Student: The target is a bacterial type II toxin-antitoxin system RelE/ParE family toxin.

Target sequence: MEFSSLPEFDKELKALLKKYRTLRNDLEVLKKVLRIHPRVYPPVVVRISGLGTETEIYKVKHFRCKALGKGVRSGIRVVYVYFPAEERIEFAEIYYKEKDDRDCDKKRILKYYS

Starting minibinder: SKEMEELPIQLLDKVLRILDVKEQGLSSGEEQREVAAIQGEVADLKRRAKRPSPSFRALLALAEQVANQ

Here is the predicted structure of the unmutated complex.
């Protein structure tokens, strides 16, 4: 399993690291889970559909951020794309769901994967 | 509905705690003891899941895999 990330994800991660210093390690733990089970079931991981693409897009709804101390109910969301033929996962978006929880940044997804 | 959402979430927490134990650099004996304690909690969740969801069953399998790596 190969892992990559979009530039926008890297920028978002860098911004969140200022508040949540464990996020790089927390993301490495998520990668260990995704190597074993890249299509985790609801409610933990849901598939995002209805964007007019057949690309497999998933949202991690229960991401553990150790710095937040709330277990897997941290409020952090991670969006990733799975390419099963390439055995590759690409991280597309990371955000905190405070006031404006959404499925994903649809413009970004259509830019890169449609 | 609550059972379908809560039990898989609690089981994910156990999976992540097993991974934490394996990253601590403990001796093999200490690691086995800590993992076994968490596996006891997984067994308790399994007994509570009278009608386990597909998500719960997949997370059970994942818990076994990470415990044995």
């Amino acid at each position: 399993m190969e892992f990559s990330s979009l530039p926008e994800f890297d920028k978002e991660l860098k911004a969140l690291l200022k508040k949540y210093r464990t996020l790089r390690n927390d993301l490495e733990v998520l990668k260990k889970v995704l190597r074993i089970h890249p299509r985790v079931y609801p409610p933990v991981v849901v598939r995002i559909s209805g964007l007019g693409t057949e690309t497999e897009i998933y949202k991690v709804k229960h991401f553990r951020c150790k710095a937040l101390g709330k277990g897997v109910r941290s409020g952090i969301r991670v969006v990733y794309v799975y390419f099963p033929a390439e055995e590759r996962i690409e991280f597309a978006e990371i955000y905190y769901k405070e006031k404006d929880d959404r499925d994903c940044d649809k413009k970004r997804i259509l830019k890169y994967y449609s | 509905s609550k059972e379908m959402e809560e039990l898989p979430i609690q089981l994910l927490d156990k999976v992540l705690r097993i991974l934490d134990v394996k990253e601590q650099g403990l001796s093999s004996g200490e690691e086995q003891r800590e993992v076994a304690a968490i596996q006891g909690e997984v067994a308790d969740l399994k007994r509570r899941a009278k009608r386990p969801s597909p998500s719960f069953r997949a997370l059970l399998a994942l818990a076994e895999q990470v415990a044995n790596q």

Nothing here is measured; all structures and effects on binding are a model's predictions.

The binder's L16 rests against target R64. True or false: L16E changes binding very little.

Tutor: False; predicted binding deteriorates. E16 touches target V29 and R64, and binder D13 gains a salt bridge to R64. Burying a charge beside nonpolar V29 may outweigh that gain.

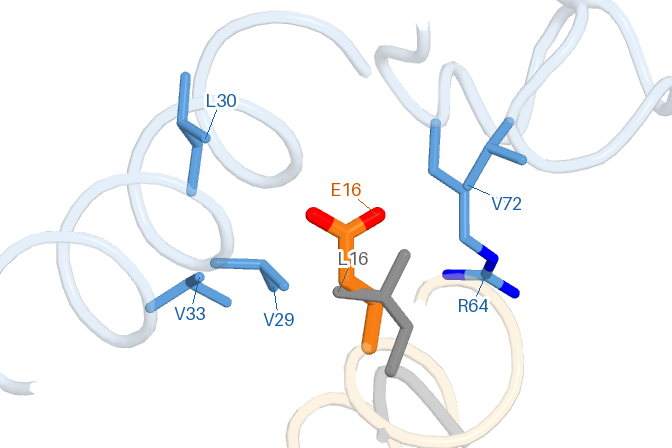
L16E, with the old side chain gray, the new one orange, and target residues including V29 and R64 blue. Dashes in these pictures mark polar contacts in a single prediction; the text counts only contacts that most of the models share.

Student: Binder D20, in helix 1, forms salt bridges with target R64 and K66. Does the D20T design bind more tightly than the parent sequence?

Tutor: No; predicted binding is weaker. Threonine hydrogen-bonds to R64, but a neutral hydroxyl probably cannot replace a charge shared between two basic neighbours.

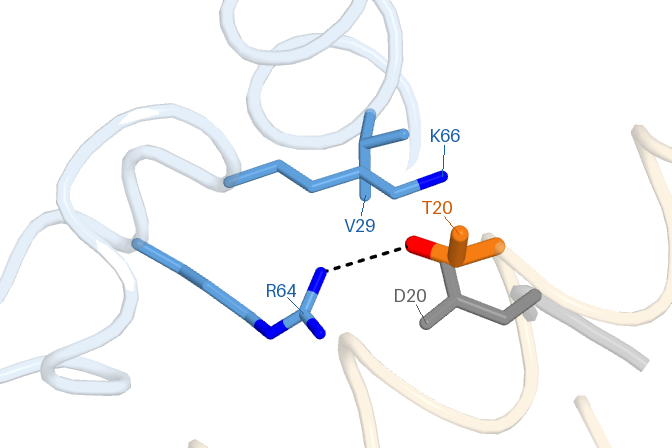
D20T beside target V29, R64 and K66.

Student: In the model, does D20L, replacing the same bridging aspartate, tighten or loosen the complex?

Tutor: It loosens it. Binder L20 and L16 both reach target V29, apparently too little compensation for the lost salt bridges.

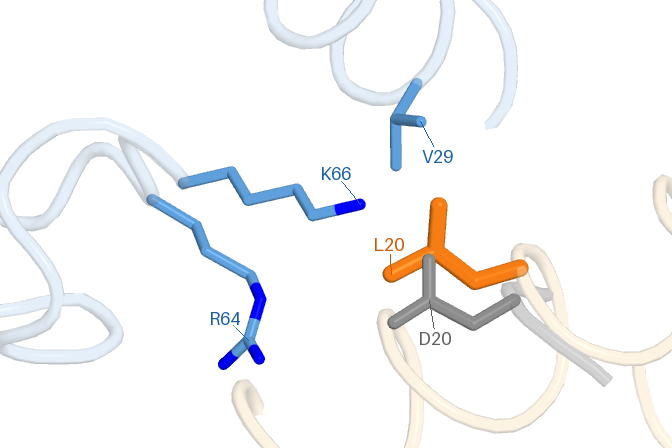
D20L near target V29, R64 and K66.

Student: Is L16H, at the leucine against target R64, an upgrade?

Tutor: No, more of a predicted sidegrade, so the parent sequence stays. Histidine also lies against R64, seemingly doing leucine's job.

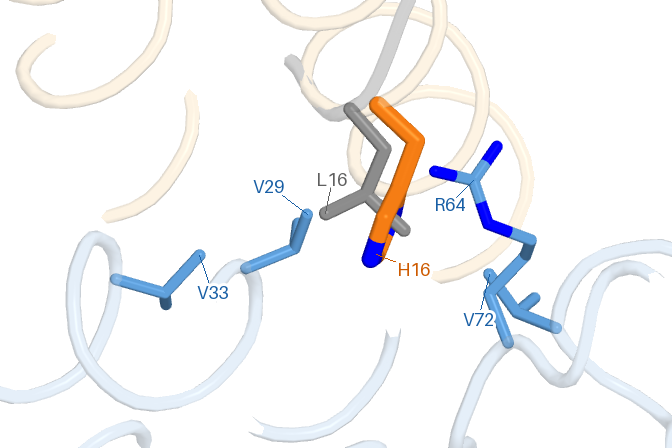
L16H with target V29, V33, R64 and V72.

Student: Binder I9 contacts target P43, H62 and R73, and L12 contacts V44 and V72. In helix 3, S55 touches target Y41 and hydrogen-bonds to P42's backbone. With I9Q+L12Q+S55W, is binding tightened or loosened?

Tutor: Greatly loosened, going by the prediction, which cannot place the binder reliably. Making two hydrophobic contacts polar while enlarging the serine may disrupt the fit, but no single mutation can be blamed.

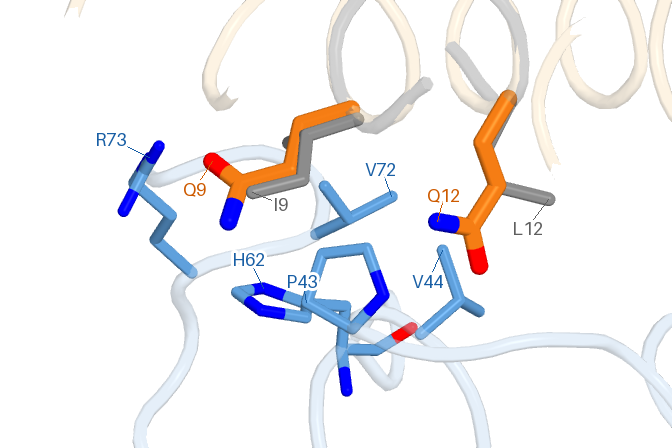
I9Q and L12Q laid onto the parent's pose, near target P43, V44, H62, V72 and R73.

Student: Binder E5 grazes target P43, E6 pairs with R73, and S55 bonds to P42. True or false: E5V+E6W+S55I changes binding very little.

Tutor: False; modelled binding deteriorates. V5 still grazes P43, W6 leans on R73, and I55 meets target Y41, P42 and P43. Losing the salt bridge and hydrogen bond is the likely cost.

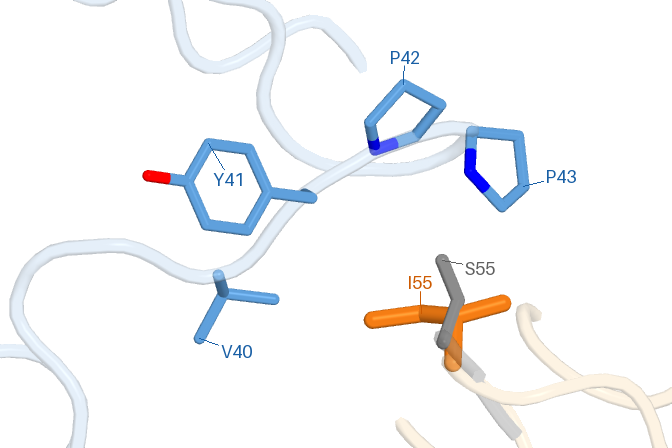
S55I beside target Y41, P42 and P43.

Student: Binder P8 sits against target P43, S55 against Y41 and P42, and L62 against I36. Does P8S+S55D+L62A bind more tightly?

Tutor: No; computed binding is weaker. S8 and A62 only skim the target, and D55 touches P42 without the hydrogen bond. Binder L59 gains contact with Y41, probably too little to offset these losses.

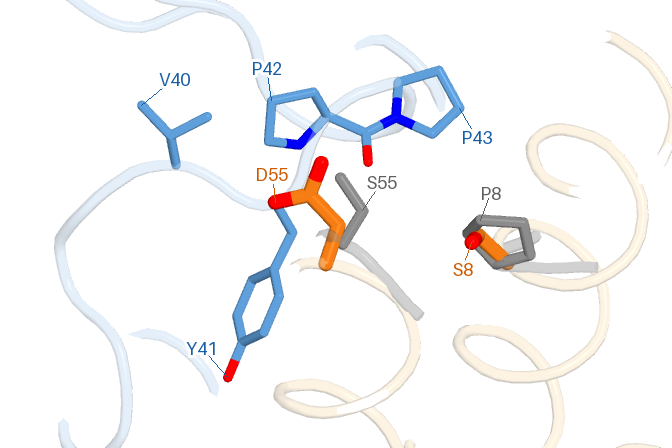
S55D and P8S near target Y41, P42 and P43.

Student: Binder L16 touches target R64, while loop residue S27 and helix 3's E64 make no lasting contact. Does L16F+S27G+E64K tighten or loosen the modelled complex?

Tutor: Neither; it is about unchanged. F16 spreads across target V29, V33, R64 and V72, so broader contact alone does not explain the outcome.

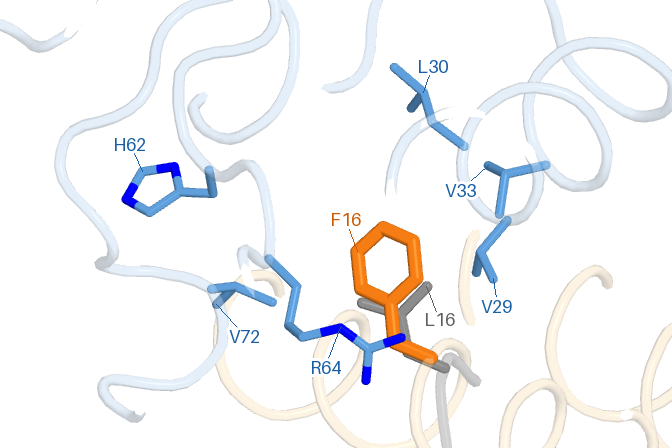
L16F among target V29, V33, R64 and V72.

Student: Is P8V, at the proline against target P43, an upgrade?

Tutor: Yes, a predicted upgrade, and it becomes the parent sequence. Valine touches the same P43, so the contacts offer no explanation. Perhaps helix 1 benefits from the backbone amide hydrogen that proline lacks.

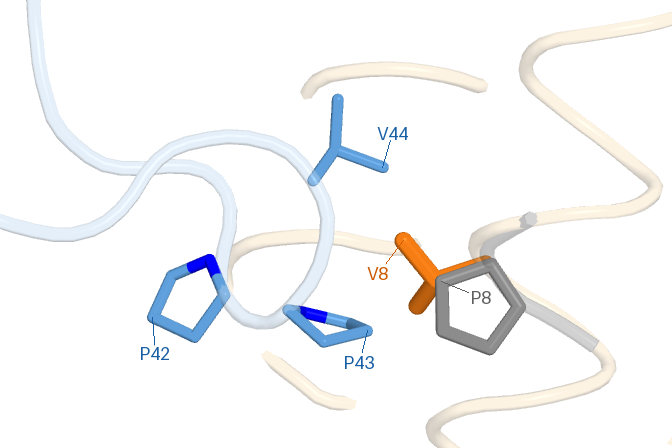
P8V beside target P42, P43 and V44.

Student: With L16P, replacing the leucine against target R64, is binding tightened or loosened?

Tutor: Sharply loosened, by the look of the model. P16 contacts target V29 and R64, but a proline well inside helix 1 probably destabilizes it.

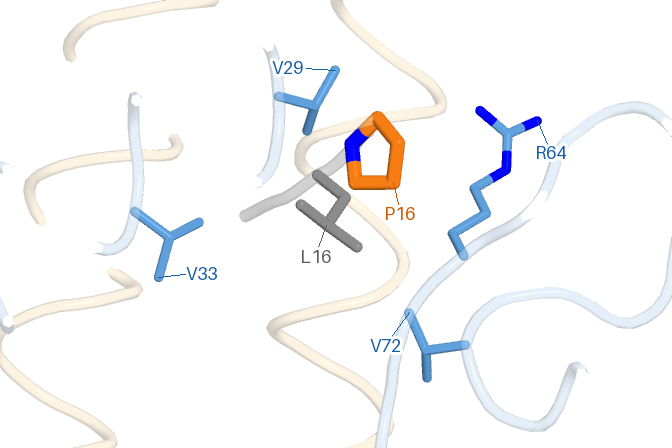
L16P near target V29 and R64.

Student: Binder I9 contacts target P43, H62 and R73; L19 brushes V29, K32 and V33; D20 bridges R64 and K66. True or false: I9L+L19F+D20G changes binding very little.

Tutor: False; predicted binding deteriorates. L9 trades R73 for target V72 and F19 presses closer to its neighbours, but G20 loses the salt bridges, and binder E23 nears the like-charged target E28. The lost bridges are a plausible cause, though not isolated here.

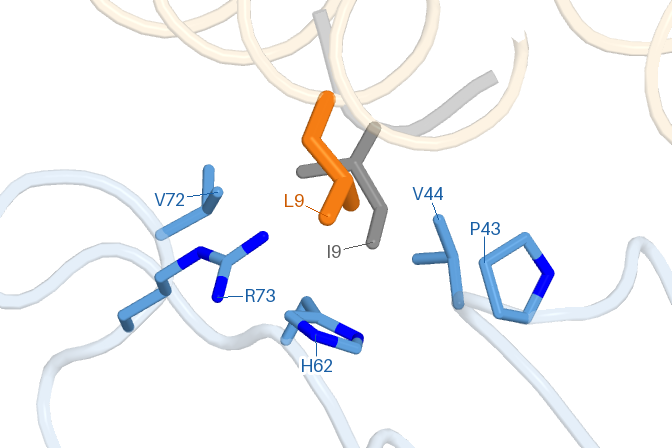
I9L with target P43, H62, V72 and R73.

Student: Besides D20's bridges, binder L59 grazes target Y41, and Q65 rests on I36. Does D20W+L59Y+Q65W bind more tightly?

Tutor: No; predicted binding is far weaker. W20 lies across target T22, N25, D26 and K66, Y59 meets V40, and W65 keeps I36. Binder D13 pairs with target R64, but binder R17 brings a positive charge close by. Added bulk apparently cannot replace the aspartate.

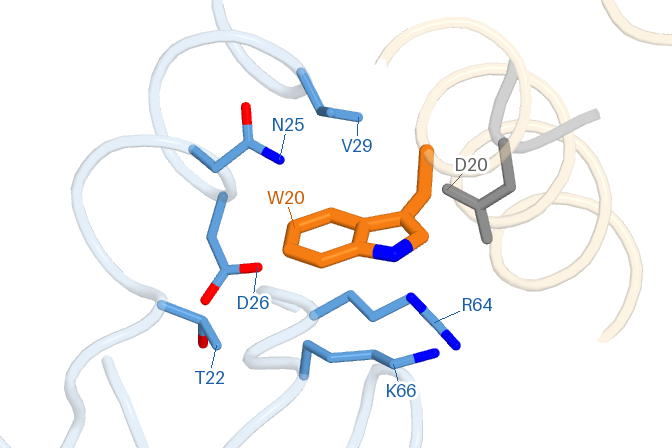
D20W among target T22, N25, D26, R64 and K66.

Student: D20E+L59V+L62Q alters that aspartate, the leucine grazing target Y41, and the leucine against target V33 and I36. Does it tighten or loosen the modelled complex?

Tutor: It loosens it greatly. E20 still pairs with target R64, but loses the K66 bridge and approaches negative D26. V59 loses contact, Q62 shifts to target H37, and binder L12 leaves target V72. Repulsion and lost hydrophobic contact may both contribute.

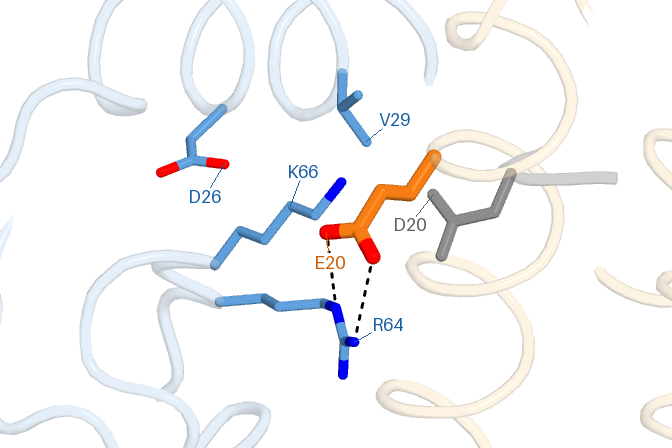
D20E beside target D26, R64 and K66.

Student: Binder E5 now rests on target P43, L19 brushes V29, K32 and V33, and S55 bonds to P42. Is E5M+L19W+S55I an upgrade?

Tutor: No, a large predicted downgrade. M5 keeps P43, W19 engages its neighbours more fully, and I55 meets target V40 and Y41 without the hydrogen bond. That loss, or crowding by tryptophan, could be responsible.

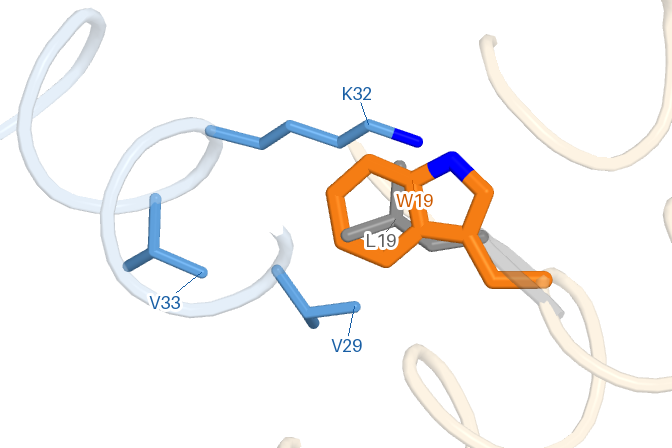
L19W beside target V29, K32 and V33.

Student: Binder L12 contacts target V44 and V72, while helix 2's V42 has no steady partner on the target. With L12W+V42I, is binding tightened or loosened?

Tutor: Greatly tightened in the prediction, and both mutations enter the parent sequence. W12 nestles among target L30, V33, V40, V44, H62 and V72, and hydrogen-bonds to H62's backbone. Binder D13 pairs with target R64 and bonds to V72's backbone, although binder R17 also nears R64. Filling this largely hydrophobic pocket probably drives the gain, but V42I is not tested separately.

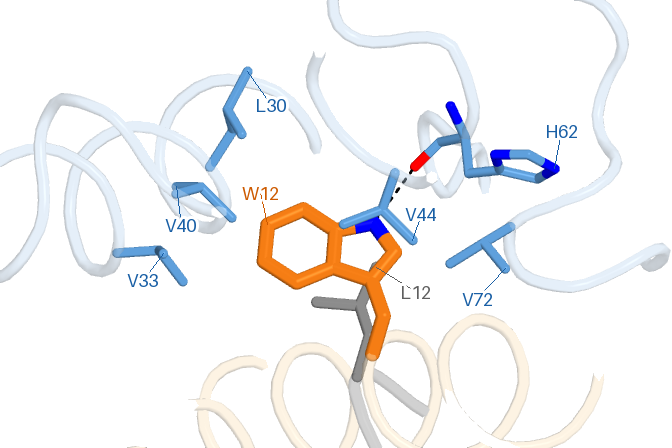
L12W among target L30, V33, V40, V44, H62 and V72.

Student: Binder W12 occupies that pocket, and L62 touches target I36. True or false: W12V+L62R changes binding very little.

Tutor: False; computed binding deteriorates sharply. V12 reaches only target Y41 and V44, and R62 bonds to K32's backbone. Binder S55 loses its hydrogen bond, while A58 and Q65 lose their packing, suggesting both an underfilled pocket and a displaced helix 3.

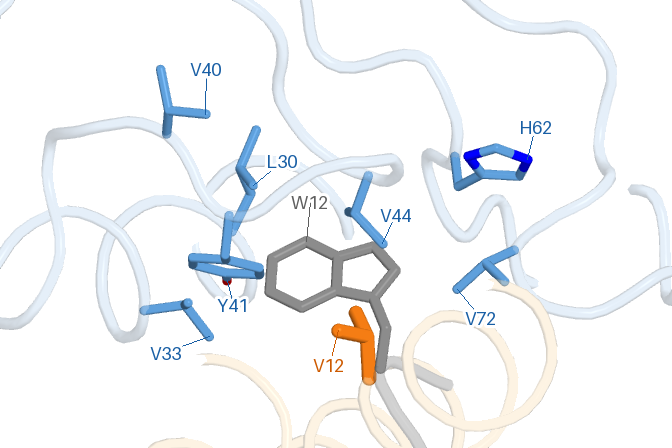
W12V with target V33, Y41, V44 and H62.

Student: Binder E5 rests on target P43, and terminal Q69 grazes I36. Does E5A+Q69A bind more tightly?

Tutor: No, predicted binding is essentially unchanged, and the parent sequence stays. A5 only skims P43 and A69 makes no lasting contact, so both original side chains seem dispensable.

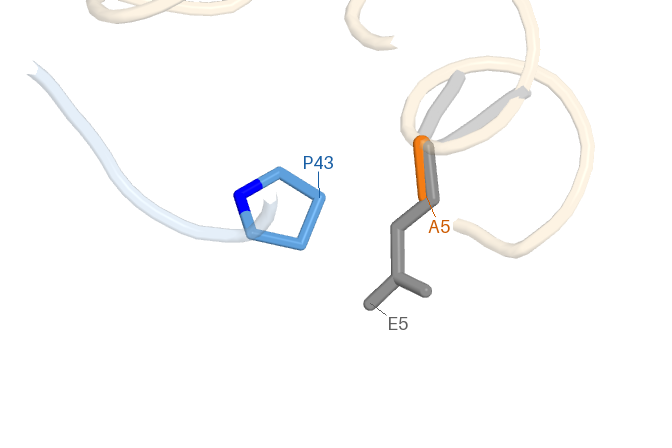
E5A beside target P43.

Student: In the model, does W12Y, replacing the pocket tryptophan bonded to target H62, tighten or loosen the complex?

Tutor: Neither; it is about unchanged, and W12 stays. Tyrosine contacts target V33, Y41, V44 and V72. The H62 bond and binder D13's links to target R64 and V72 disappear, suggesting that a large aromatic ring matters more than those polar contacts.

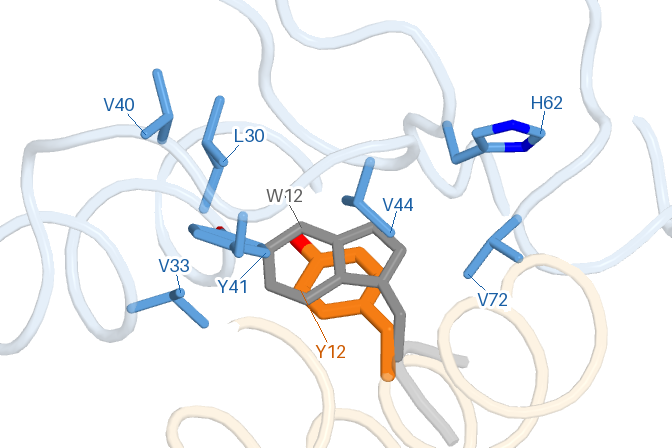
W12Y among target V33, Y41, V44, H62 and V72.

Student: Binder I9 contacts target P43, H62 and R73, E23 forms a salt bridge with K32, and A58 touches Y41. Is I9V+E23Q+A58G an upgrade?

Tutor: Yes, a predicted upgrade, and it is carried forward. V9 keeps only H62, G58 just grazes Y41, and Q23 hydrogen-bonds to target K32 and N25's backbone. A neutral amide may suit a surface that also carries target E28, but the mutations' contributions cannot be separated.

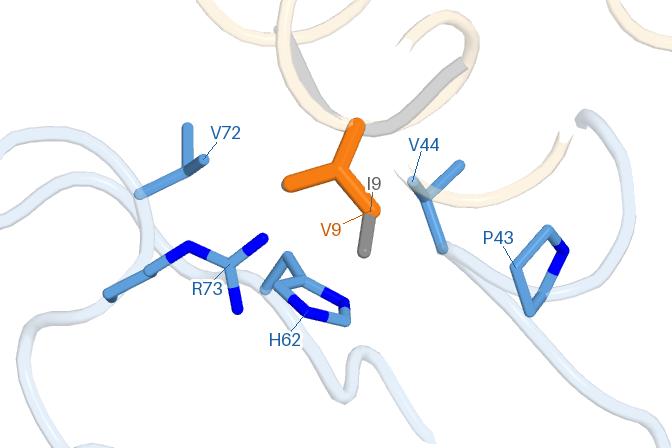
I9V near target P43, H62 and R73.

Student: Which design ranks best overall?

Tutor: The one carrying P8V+I9V+L12W+E23Q+V42I+A58G, predicted to bind far better than the start: SKEMEELVVQLWDKVLRILDVKQQGLSSGEEQREVAAIQGEIADLKRRAKRPSPSFRGLLALAEQVANQ

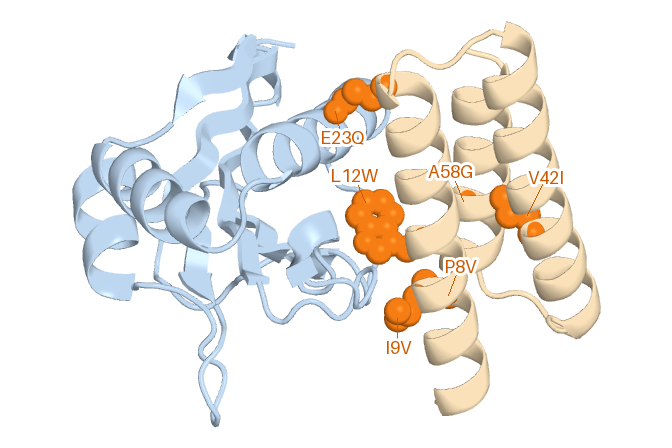
The final complex, with the target pale blue, the binder pale orange, and side chains that differ from the start as orange spheres.

Student: What does this target want from a binder?

Tutor: The predictions favor a large aromatic at binder position 12, filling the hydrophobic pocket, and aspartate at 20, between target R64 and K66. Elsewhere in helix 1, they favor valine over proline at 8 and accept leucine, histidine or phenylalanine at 16. On evidence from combined mutations, they also favor a modest hydrophobic residue at 9, glutamine at 23, serine at 55 for target P42's backbone, and leucine at 62 against target I36. They argue against proline or glutamate at 16, replacing D20, and probably small or polar nonaromatic residues at 12. Outside the pocket, extra bulk brings no predicted gain in these designs.